The target was the bacterial toxin Y4kP.

Target sequence: MKIIWAESARQDLRTIEAYILEGNPIAAYDTIINIINKVETLLSANPAIGRAGRVMGTRELVINRTPYIVLYGVSDNNINVLRVIHEARKWPDKL

Starting nanobody, numbered sequentially along the chain: DVQLQASGGGSVQAGGSLRLSCVASQNISSLNIAGWYRQVPGSQRERVALINFGFTLLAGSVEGRFTISRDNAKNSIYLQMNNLKPEDSAVYYCRASRSHDYWGQGTQVTVSS

Structure prediction before any mutation:
Amino acid sequence: MKIIWAESARQDLRTIEAYILEGNPIAAYDTIINIINKVETLLSANPAIGRAGRVMGTRELVINRTPYIVLYGVSDNNINVLRVIHEARKWPDKL
Amino acid sequence: DVQLQASGGGSVQAGGSLRLSCVASQNISSLNIAGWYRQVPGSQRERVALINFGFTLLAGSVEGRFTISRDNAKNSIYLQMNNLKPEDSAVYYCRASRSHDYWGQGTQVTVSS
Repeated sequence: MKIIWAESARQDLRTIEAYILEGNPIAAYDTIINIINKVETLLSANPAIGRAGRVMGTRELVINRTPYIVLYGVSDNNINVLRVIHEARKWPDKL
Repeated sequence: DVQLQASGGGSVQAGGSLRLSCVASQNISSLNIAGWYRQVPGSQRERVALINFGFTLLAGSVEGRFTISRDNAKNSIYLQMNNLKPEDSAVYYCRASRSHDYWGQGTQVTVSS
């Protein structure tokens, strides 16, 4: 299956990076790299690894050792990465 | 130990294009993530672009104008910069990361109005 990152997820990564840069510039770049690598590795190995998502039709992948959760969907041939959300933040009502 | 050689900088008029190259001393297919950063004197380095095998991420300020790519056969990472603006003027650095961070020496890009 192919992993496709939606523009919303790409923008979430940029926002996370900007937020962390305020507090710890070194950690910001490493955190983004860790999220990308874990999503690619875990979802390519097992698209069903995440839990059923709070938004209907989605799944949630918890990124261990970070406060981030990846919201994704699985279609016939693709894994669609939709959002990257801090666990303490307000969840989107819909996609 | 990986060494990176950045090149392709220069002076160009606004609206012009440049292609930066970063040649690695070792086979880059084993690198997890590579990227380009830029820095204006007195400022923090800004991430411009990242690439791994299936994913690219551009800074919002360059989205639609810049493209990052890699050529494993040439051990090279490229930044194609189109529709350049004066605010793109900076020293550009390539980065490669695996267990350690490796940085290229900078290449100057100057965009005149």

All structures and effects on binding described here came from computation rather than measurement.

The first design changed the binder's Phe55 to Leu, Leu57 to Ile and Leu58 to Arg, all in CDR2. Phe55 had rested against target Trp5, Arg10 and Ile36, and Leu57 against target Arg10, Leu13 and Arg14, while the Leu58 backbone hydrogen-bonded to that same Arg14. The design came out behind the starting baseline in the prediction. It could not be placed reliably on the target, so its contacts were unknown, although the new arginine may have been repelled by the target's Arg14.

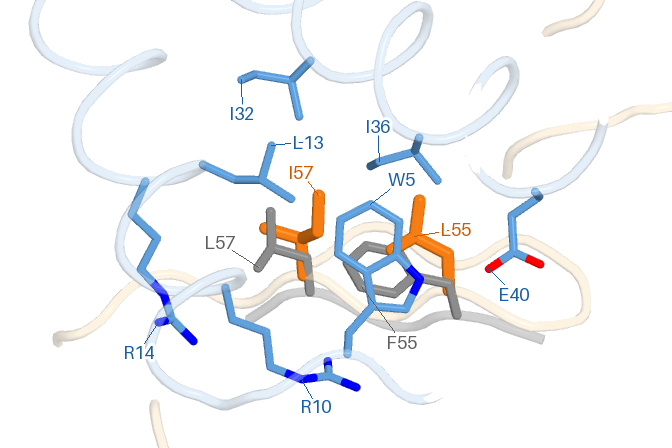
Phe55 to Leu and Leu57 to Ile overlaid on the baseline pose near target Trp5, Arg10 and Leu13, with old side chains gray, new ones orange and target residues blue. Here and below, any dashes link polar atoms that lie close in one sampled model; the description keeps to bonds found in a majority of the models.

The second design changed binder Ile33 to Trp, Leu57 to Gln and Arg95 to His. Ile33, in CDR1, had touched the target's own Ile33, and Arg95, in CDR3, had formed a salt bridge with target Asp30. The combination was predicted to be severely damaging. No dependable pose emerged; added bulk, lost hydrophobic surface and lost charge were all possible causes.

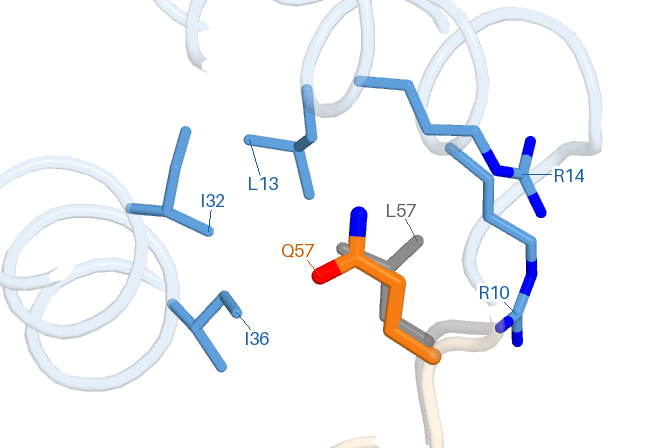
Leu57 to Gln, overlaid near target Arg10, Leu13 and Arg14.

Next came Leu50 to Asn, Leu58 to Arg and Arg95 to Lys. Leu50, in CDR2, had only grazed target Ile32 and Ile36. By the model, this design was much less likely to bind. Its placement was uncertain, but a polar amide would plausibly suit those isoleucines poorly.

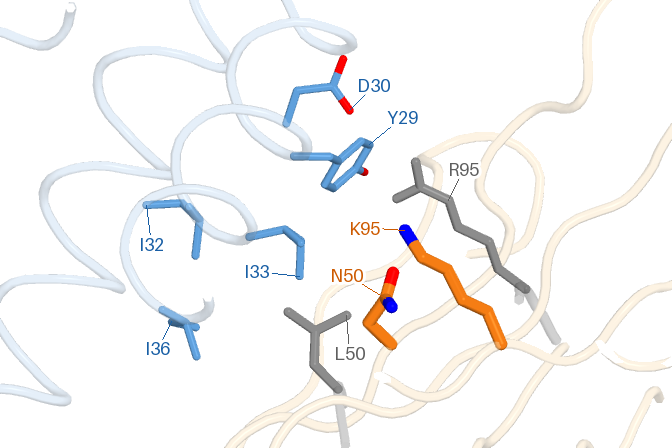
Leu50 to Asn and Arg95 to Lys, with target Asp30, Ile32 and Ile36.

Asn52 to Gln was paired with Leu57 to Val. Asn52, also in CDR2, had lightly touched target Ile36, Asn37 and Glu40. The pair came out far behind in the prediction, without a trustworthy pose. The shorter valine may have failed to reach the surface that leucine covered.

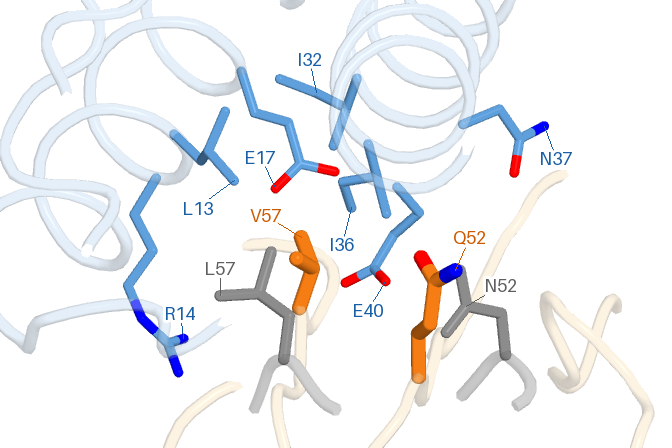
Asn52 to Gln and Leu57 to Val, with target Leu13, Arg14 and Glu40.

Another design changed Leu50 to Tyr and Phe55 to Tyr, both beside target Ile36, and Arg95 to Leu, opposite target Asp30. It was predicted to be highly damaging. The geometry was unresolved, but leucine could not form the salt bridge, and the tyrosines may have crowded the interface.

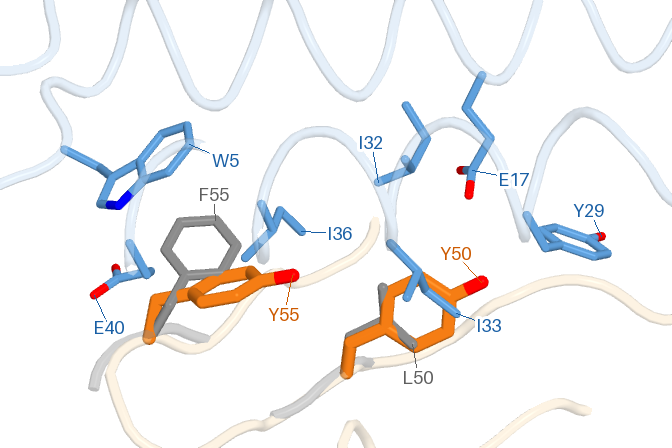
Leu50 to Tyr and Phe55 to Tyr, overlaid near target Trp5, Ile32 and Ile36.

Asn52 to Leu and Leu57 to Gln put a hydrocarbon near target Glu40 and an amide where leucine had met target Leu13. Binding became far less likely, by the model, and no clear pose was found. Each side chain may have had an unsuitable polarity for its surroundings.

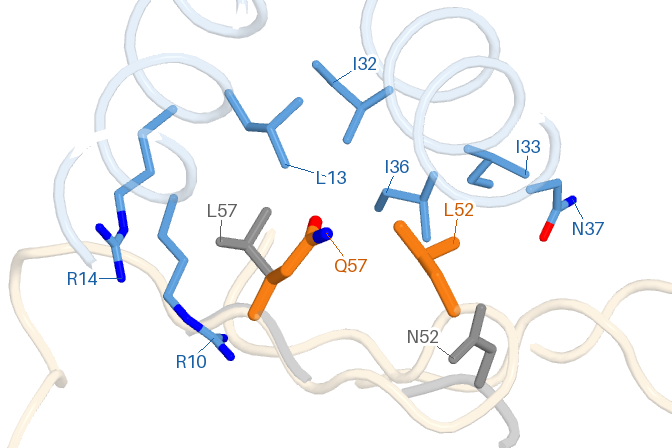
Asn52 to Leu and Leu57 to Gln, overlaid near target Leu13, Ile36 and Asn37.

Leu50 to Pro, Asn52 to Thr and Leu57 to Arg altered two light contacts with target Ile36 and the packing against target Arg10 and Arg14. This design fell far behind in the prediction and could not be positioned with confidence. Proline may have distorted the backbone, and arginine probably faced like charges.

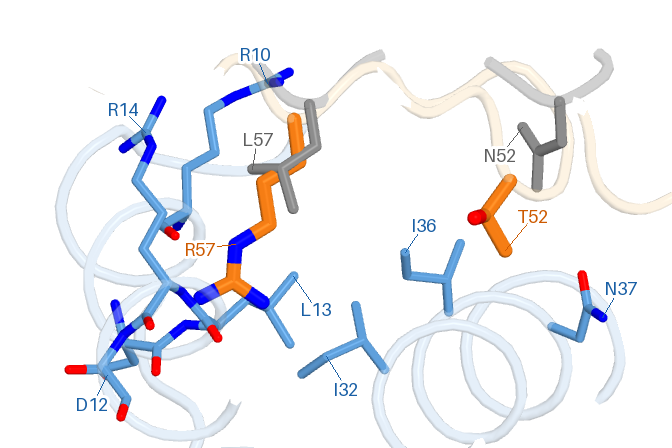
Asn52 to Thr and Leu57 to Arg, overlaid near target Arg10, Arg14 and Asn37.

Thr56 to Ser accompanied Leu57 to Val in the next design. Thr56 had hydrogen-bonded through its backbone to target Arg10. These conservative changes were predicted to be very damaging, leaving no reliable pose. Serine could in principle keep a backbone bond, which cast suspicion on valine, although neither change was tested alone.

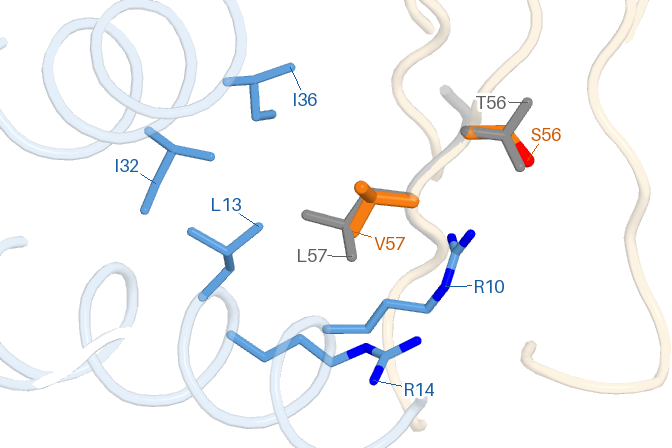
Thr56 to Ser and Leu57 to Val, overlaid near target Arg10, Leu13 and Arg14.

Leu50 to Thr and Phe55 to Glu replaced two hydrophobic neighbours of target Ile36. The model rated this design much less likely to bind and left its placement unsettled. Burying a carboxylate against target Trp5 and Ile36 would probably be costly.

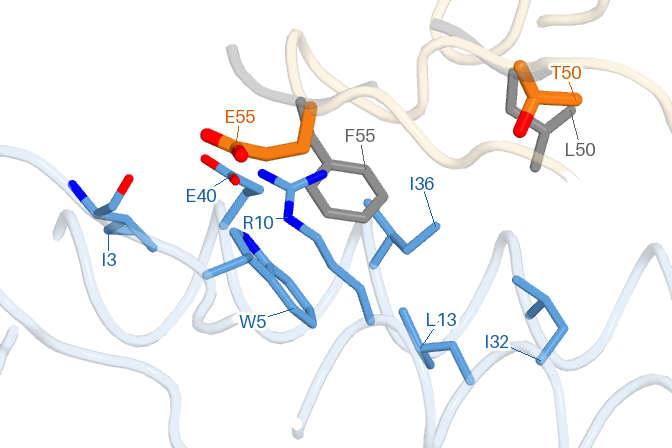
Leu50 to Thr and Phe55 to Glu, overlaid near target Trp5, Ile36 and Glu40.

Changing binder Ile33 to Arg and Leu57 to Glu introduced charges where the old residues had met target Ile33 and Leu13, respectively. The predicted damage was large, and no convincing complex resulted. Despite the target's nearby arginines, nonpolar packing may have mattered more at position 57 than opposite charge.

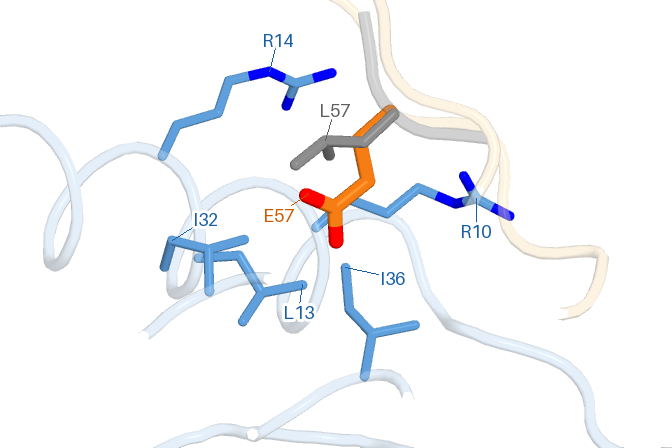
Leu57 to Glu, overlaid near target Arg10, Leu13 and Arg14.

Asn32 to Glu was combined with Leu50 to Ile and Arg95 to Lys. Asn32, in CDR1, had brushed target Asn37. The design came out behind in the prediction. With no dependable pose, contacts could not explain the result.

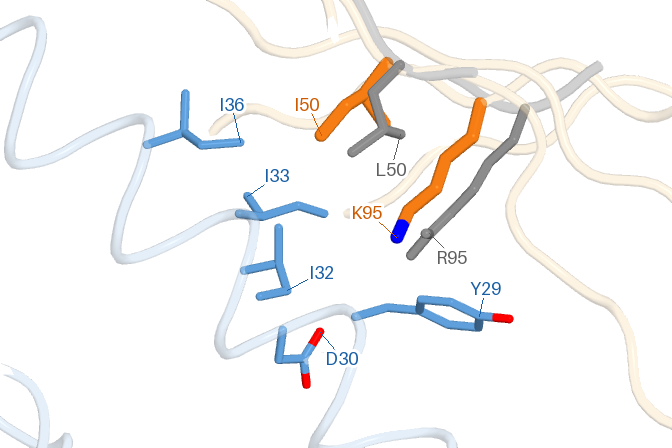
Leu50 to Ile and Arg95 to Lys, with target Asp30, Ile32 and Ile36.

The following design changed Asn52 to Thr, Thr56 to Glu and Arg95 to His, at positions that had faced target Glu40, Arg10 and Asp30, respectively. It was less likely to bind, by the model. Its contacts were undetermined, but a mostly neutral histidine would be expected to weaken the pairing with target Asp30.

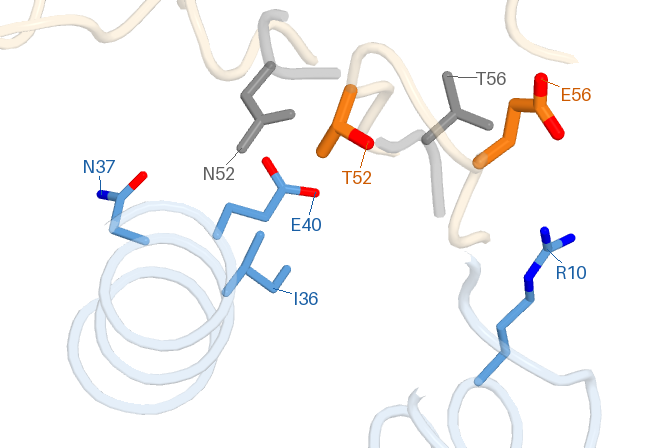
Asn52 to Thr and Thr56 to Glu, with target Arg10, Asn37 and Glu40.

Ala59 to Tyr, at a CDR2 position just within reach of target Arg14, was tried with Arg95 to Leu. The pair was predicted to be damaging, so the starting sequence remained the baseline. The pose was again uncertain, and removal of the charge facing target Asp30 was one plausible cause.

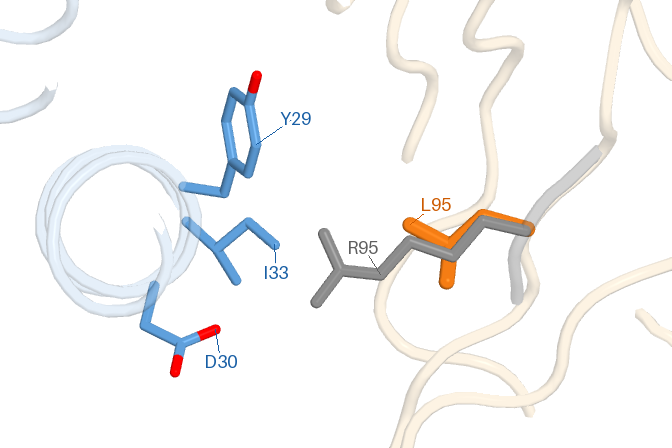
Arg95 to Leu, overlaid near target Tyr29, Asp30 and Ile33.

Asn52 to Ser and Phe55 to Ile altered the light contact with target Glu40 and the packing against target Trp5, Arg10 and Ile36. This design came out ahead in the prediction and became the baseline. Ile55 kept those packing partners, while Ser52 and the backbones of Gly54 and Ile55 hydrogen-bonded to target Glu40. Target Asn37 also gained a hydrogen bond from binder Asn32 and packing from binder Ile33. The two smaller side chains may together have let CDR2 settle closer to the glutamate.

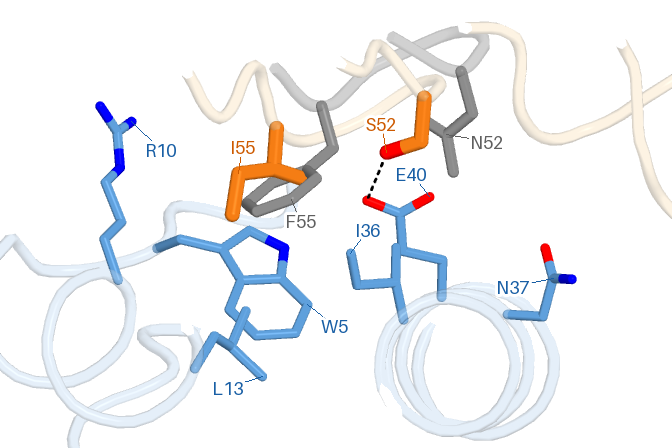
Asn52 to Ser and Phe55 to Ile, with target Trp5, Ile36 and Glu40.

On this background came Leu57 to Pro, Leu58 to Ile and Ser97 to Phe. Leu57 had lain against target Arg10 and Arg14, the Leu58 backbone had bonded to the latter, and Ser97 in CDR3 had skimmed target Ile33. The design was far less likely to bind, by the model, and lacked a credible pose. Proline may have disturbed the backbone hydrogen bonds on either side of it.

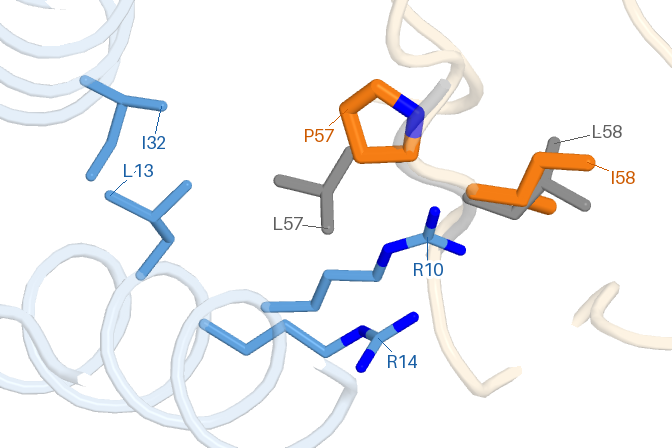
Leu57 to Pro and Leu58 to Ile, overlaid near target Arg10, Leu13 and Arg14.

Phe53 to Lys, Gly54 to Ser and Leu57 to Phe followed, all in CDR2. Phe53 had scarcely reached target Glu40, to which the Gly54 backbone was bonded. The changes were predicted to be advantageous, and all were carried into the baseline. The Lys53 backbone now hydrogen-bonded to target Glu40, and Ser54 engaged that glutamate through both side chain and backbone, also bonding to target Trp5 and touching target Ile3. Phe57 lay against target Leu13 and Arg14, while binder Asn32 lost its hydrogen bond. The richer polar network probably helped, although no change could be credited individually.

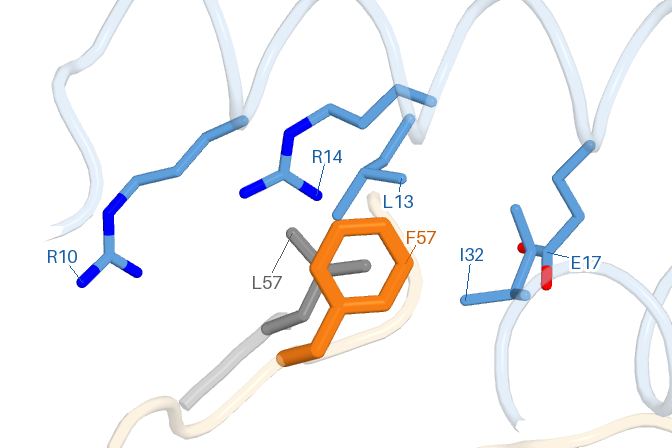
Leu57 to Phe, with target Leu13, Arg14 and Glu17.

Ala34 to Met was then combined with two reversions, Ile55 to Phe and Phe57 to Leu. Ala34, in CDR1, had made no steady target contact, whereas the other two had covered the surface around target Trp5 and Leu13. The design came out behind in the prediction. Met34 likewise made no lasting contact, the restored residues packed against the target, and binder Asn32 regained its bond. However, Lys53 lost its bond to target Glu40, and Ser54 lost its contacts with target Ile3 and Trp5, suggesting that the loop had shifted unfavorably.

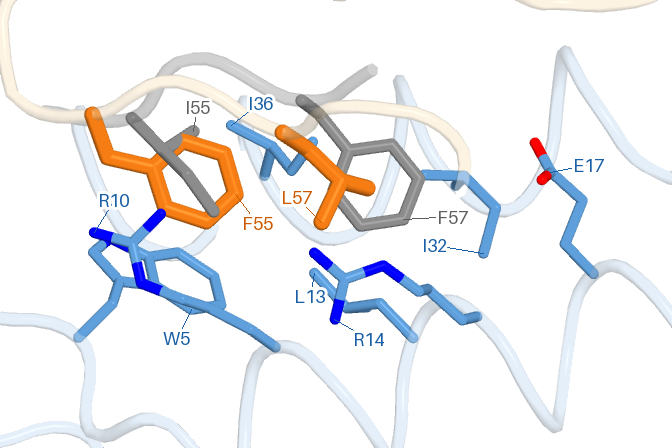
Ile55 to Phe and Phe57 to Leu, with target Trp5, Arg10 and Leu13.

Another design changed Ser52 to Leu, Phe57 to Leu and Leu58 to Tyr. Ser52 had bonded to target Glu40, Phe57 had covered target Leu13 and Arg14, and Leu58 by now only grazed that arginine. The set was predicted to be damaging. Leu52 traded the hydrogen bond for packing against target Ile36, and binder Ile33 lost contact with target Ile36 and Asn37. Leu57 packed only against target Arg14, to which the Tyr58 backbone bonded. That new bond apparently could not offset the losses.

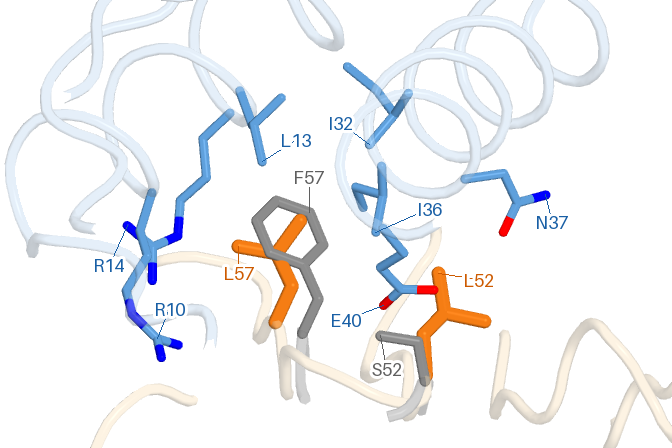
Ser52 to Leu and Phe57 to Leu, with target Arg14, Ile36 and Glu40.

Binder Ile33 to Val was paired with Ser97 to Tyr. The isoleucine had rested on target Ile33, Ile36 and Asn37, and the serine had just touched the first of these. The pair was predicted to be tolerated, with little net change, and the baseline was kept. Val33 retained the same partners, Tyr97 met target Ile33 and Asn37, and binder Asn32 and Arg95 gained contacts. These gains may have been cancelled in the framework, where Arg47 lost a backbone hydrogen bond with target Tyr29 and Glu63 its salt bridge with target Arg14.

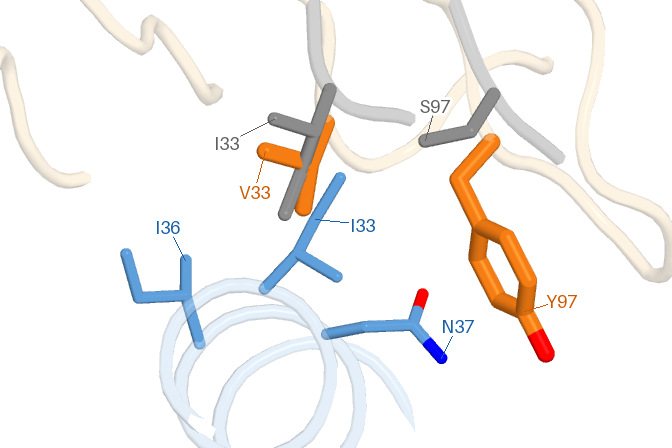
Binder Ile33 to Val and Ser97 to Tyr, with target Ile33, Ile36 and Asn37.

The best design overall therefore carried Asn52 to Ser, Phe53 to Lys, Gly54 to Ser, Phe55 to Ile and Leu57 to Phe. It came out far ahead of the start in the prediction, with a confidently modelled interface.

Final sequence: DVQLQASGGGSVQAGGSLRLSCVASQNISSLNIAGWYRQVPGSQRERVALISKSITFLAGSVEGRFTISRDNAKNSIYLQMNNLKPEDSAVYYCRASRSHDYWGQGTQVTVSS

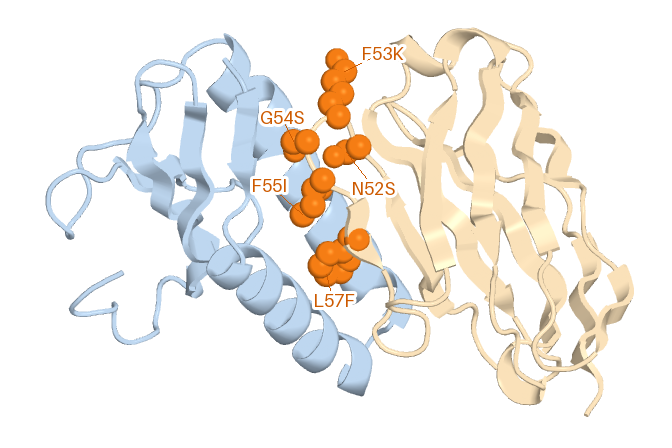
The whole final complex, with the target pale blue, the binder pale orange and side chains that differ from the start shown as orange spheres.

The predictions favored a binder whose CDR2 carried the interface. Small hydroxyl side chains at positions 52 and 54, with the backbone at 53 and 54, supplied hydrogen bonds to target Glu40. Beside them, hydrophobic residues of particular shapes were preferred: isoleucine at 55 against target Trp5, Arg10 and Ile36, and phenylalanine at 57 against target Leu13 and Arg14, with the Thr56 backbone bonded to target Arg10. The favored design also kept aliphatic residues at 33 and 50 against target Ile36, framework Tyr37 and Gln44 against target Tyr29 and Pro25, and salt bridges from Arg47, Glu63 and Arg95 to target Glu17, Arg14 and Asp30, respectively.

The predictions disfavored designs with polar, charged, beta-branched or proline residues at 57, with leucine, tyrosine or glutamate at 55, with glutamine, leucine or threonine at 52, or with any tested replacement of binder Leu50 or Arg95. Because changes always came in groups, these preferences were inferred from combinations and were not established for single residues.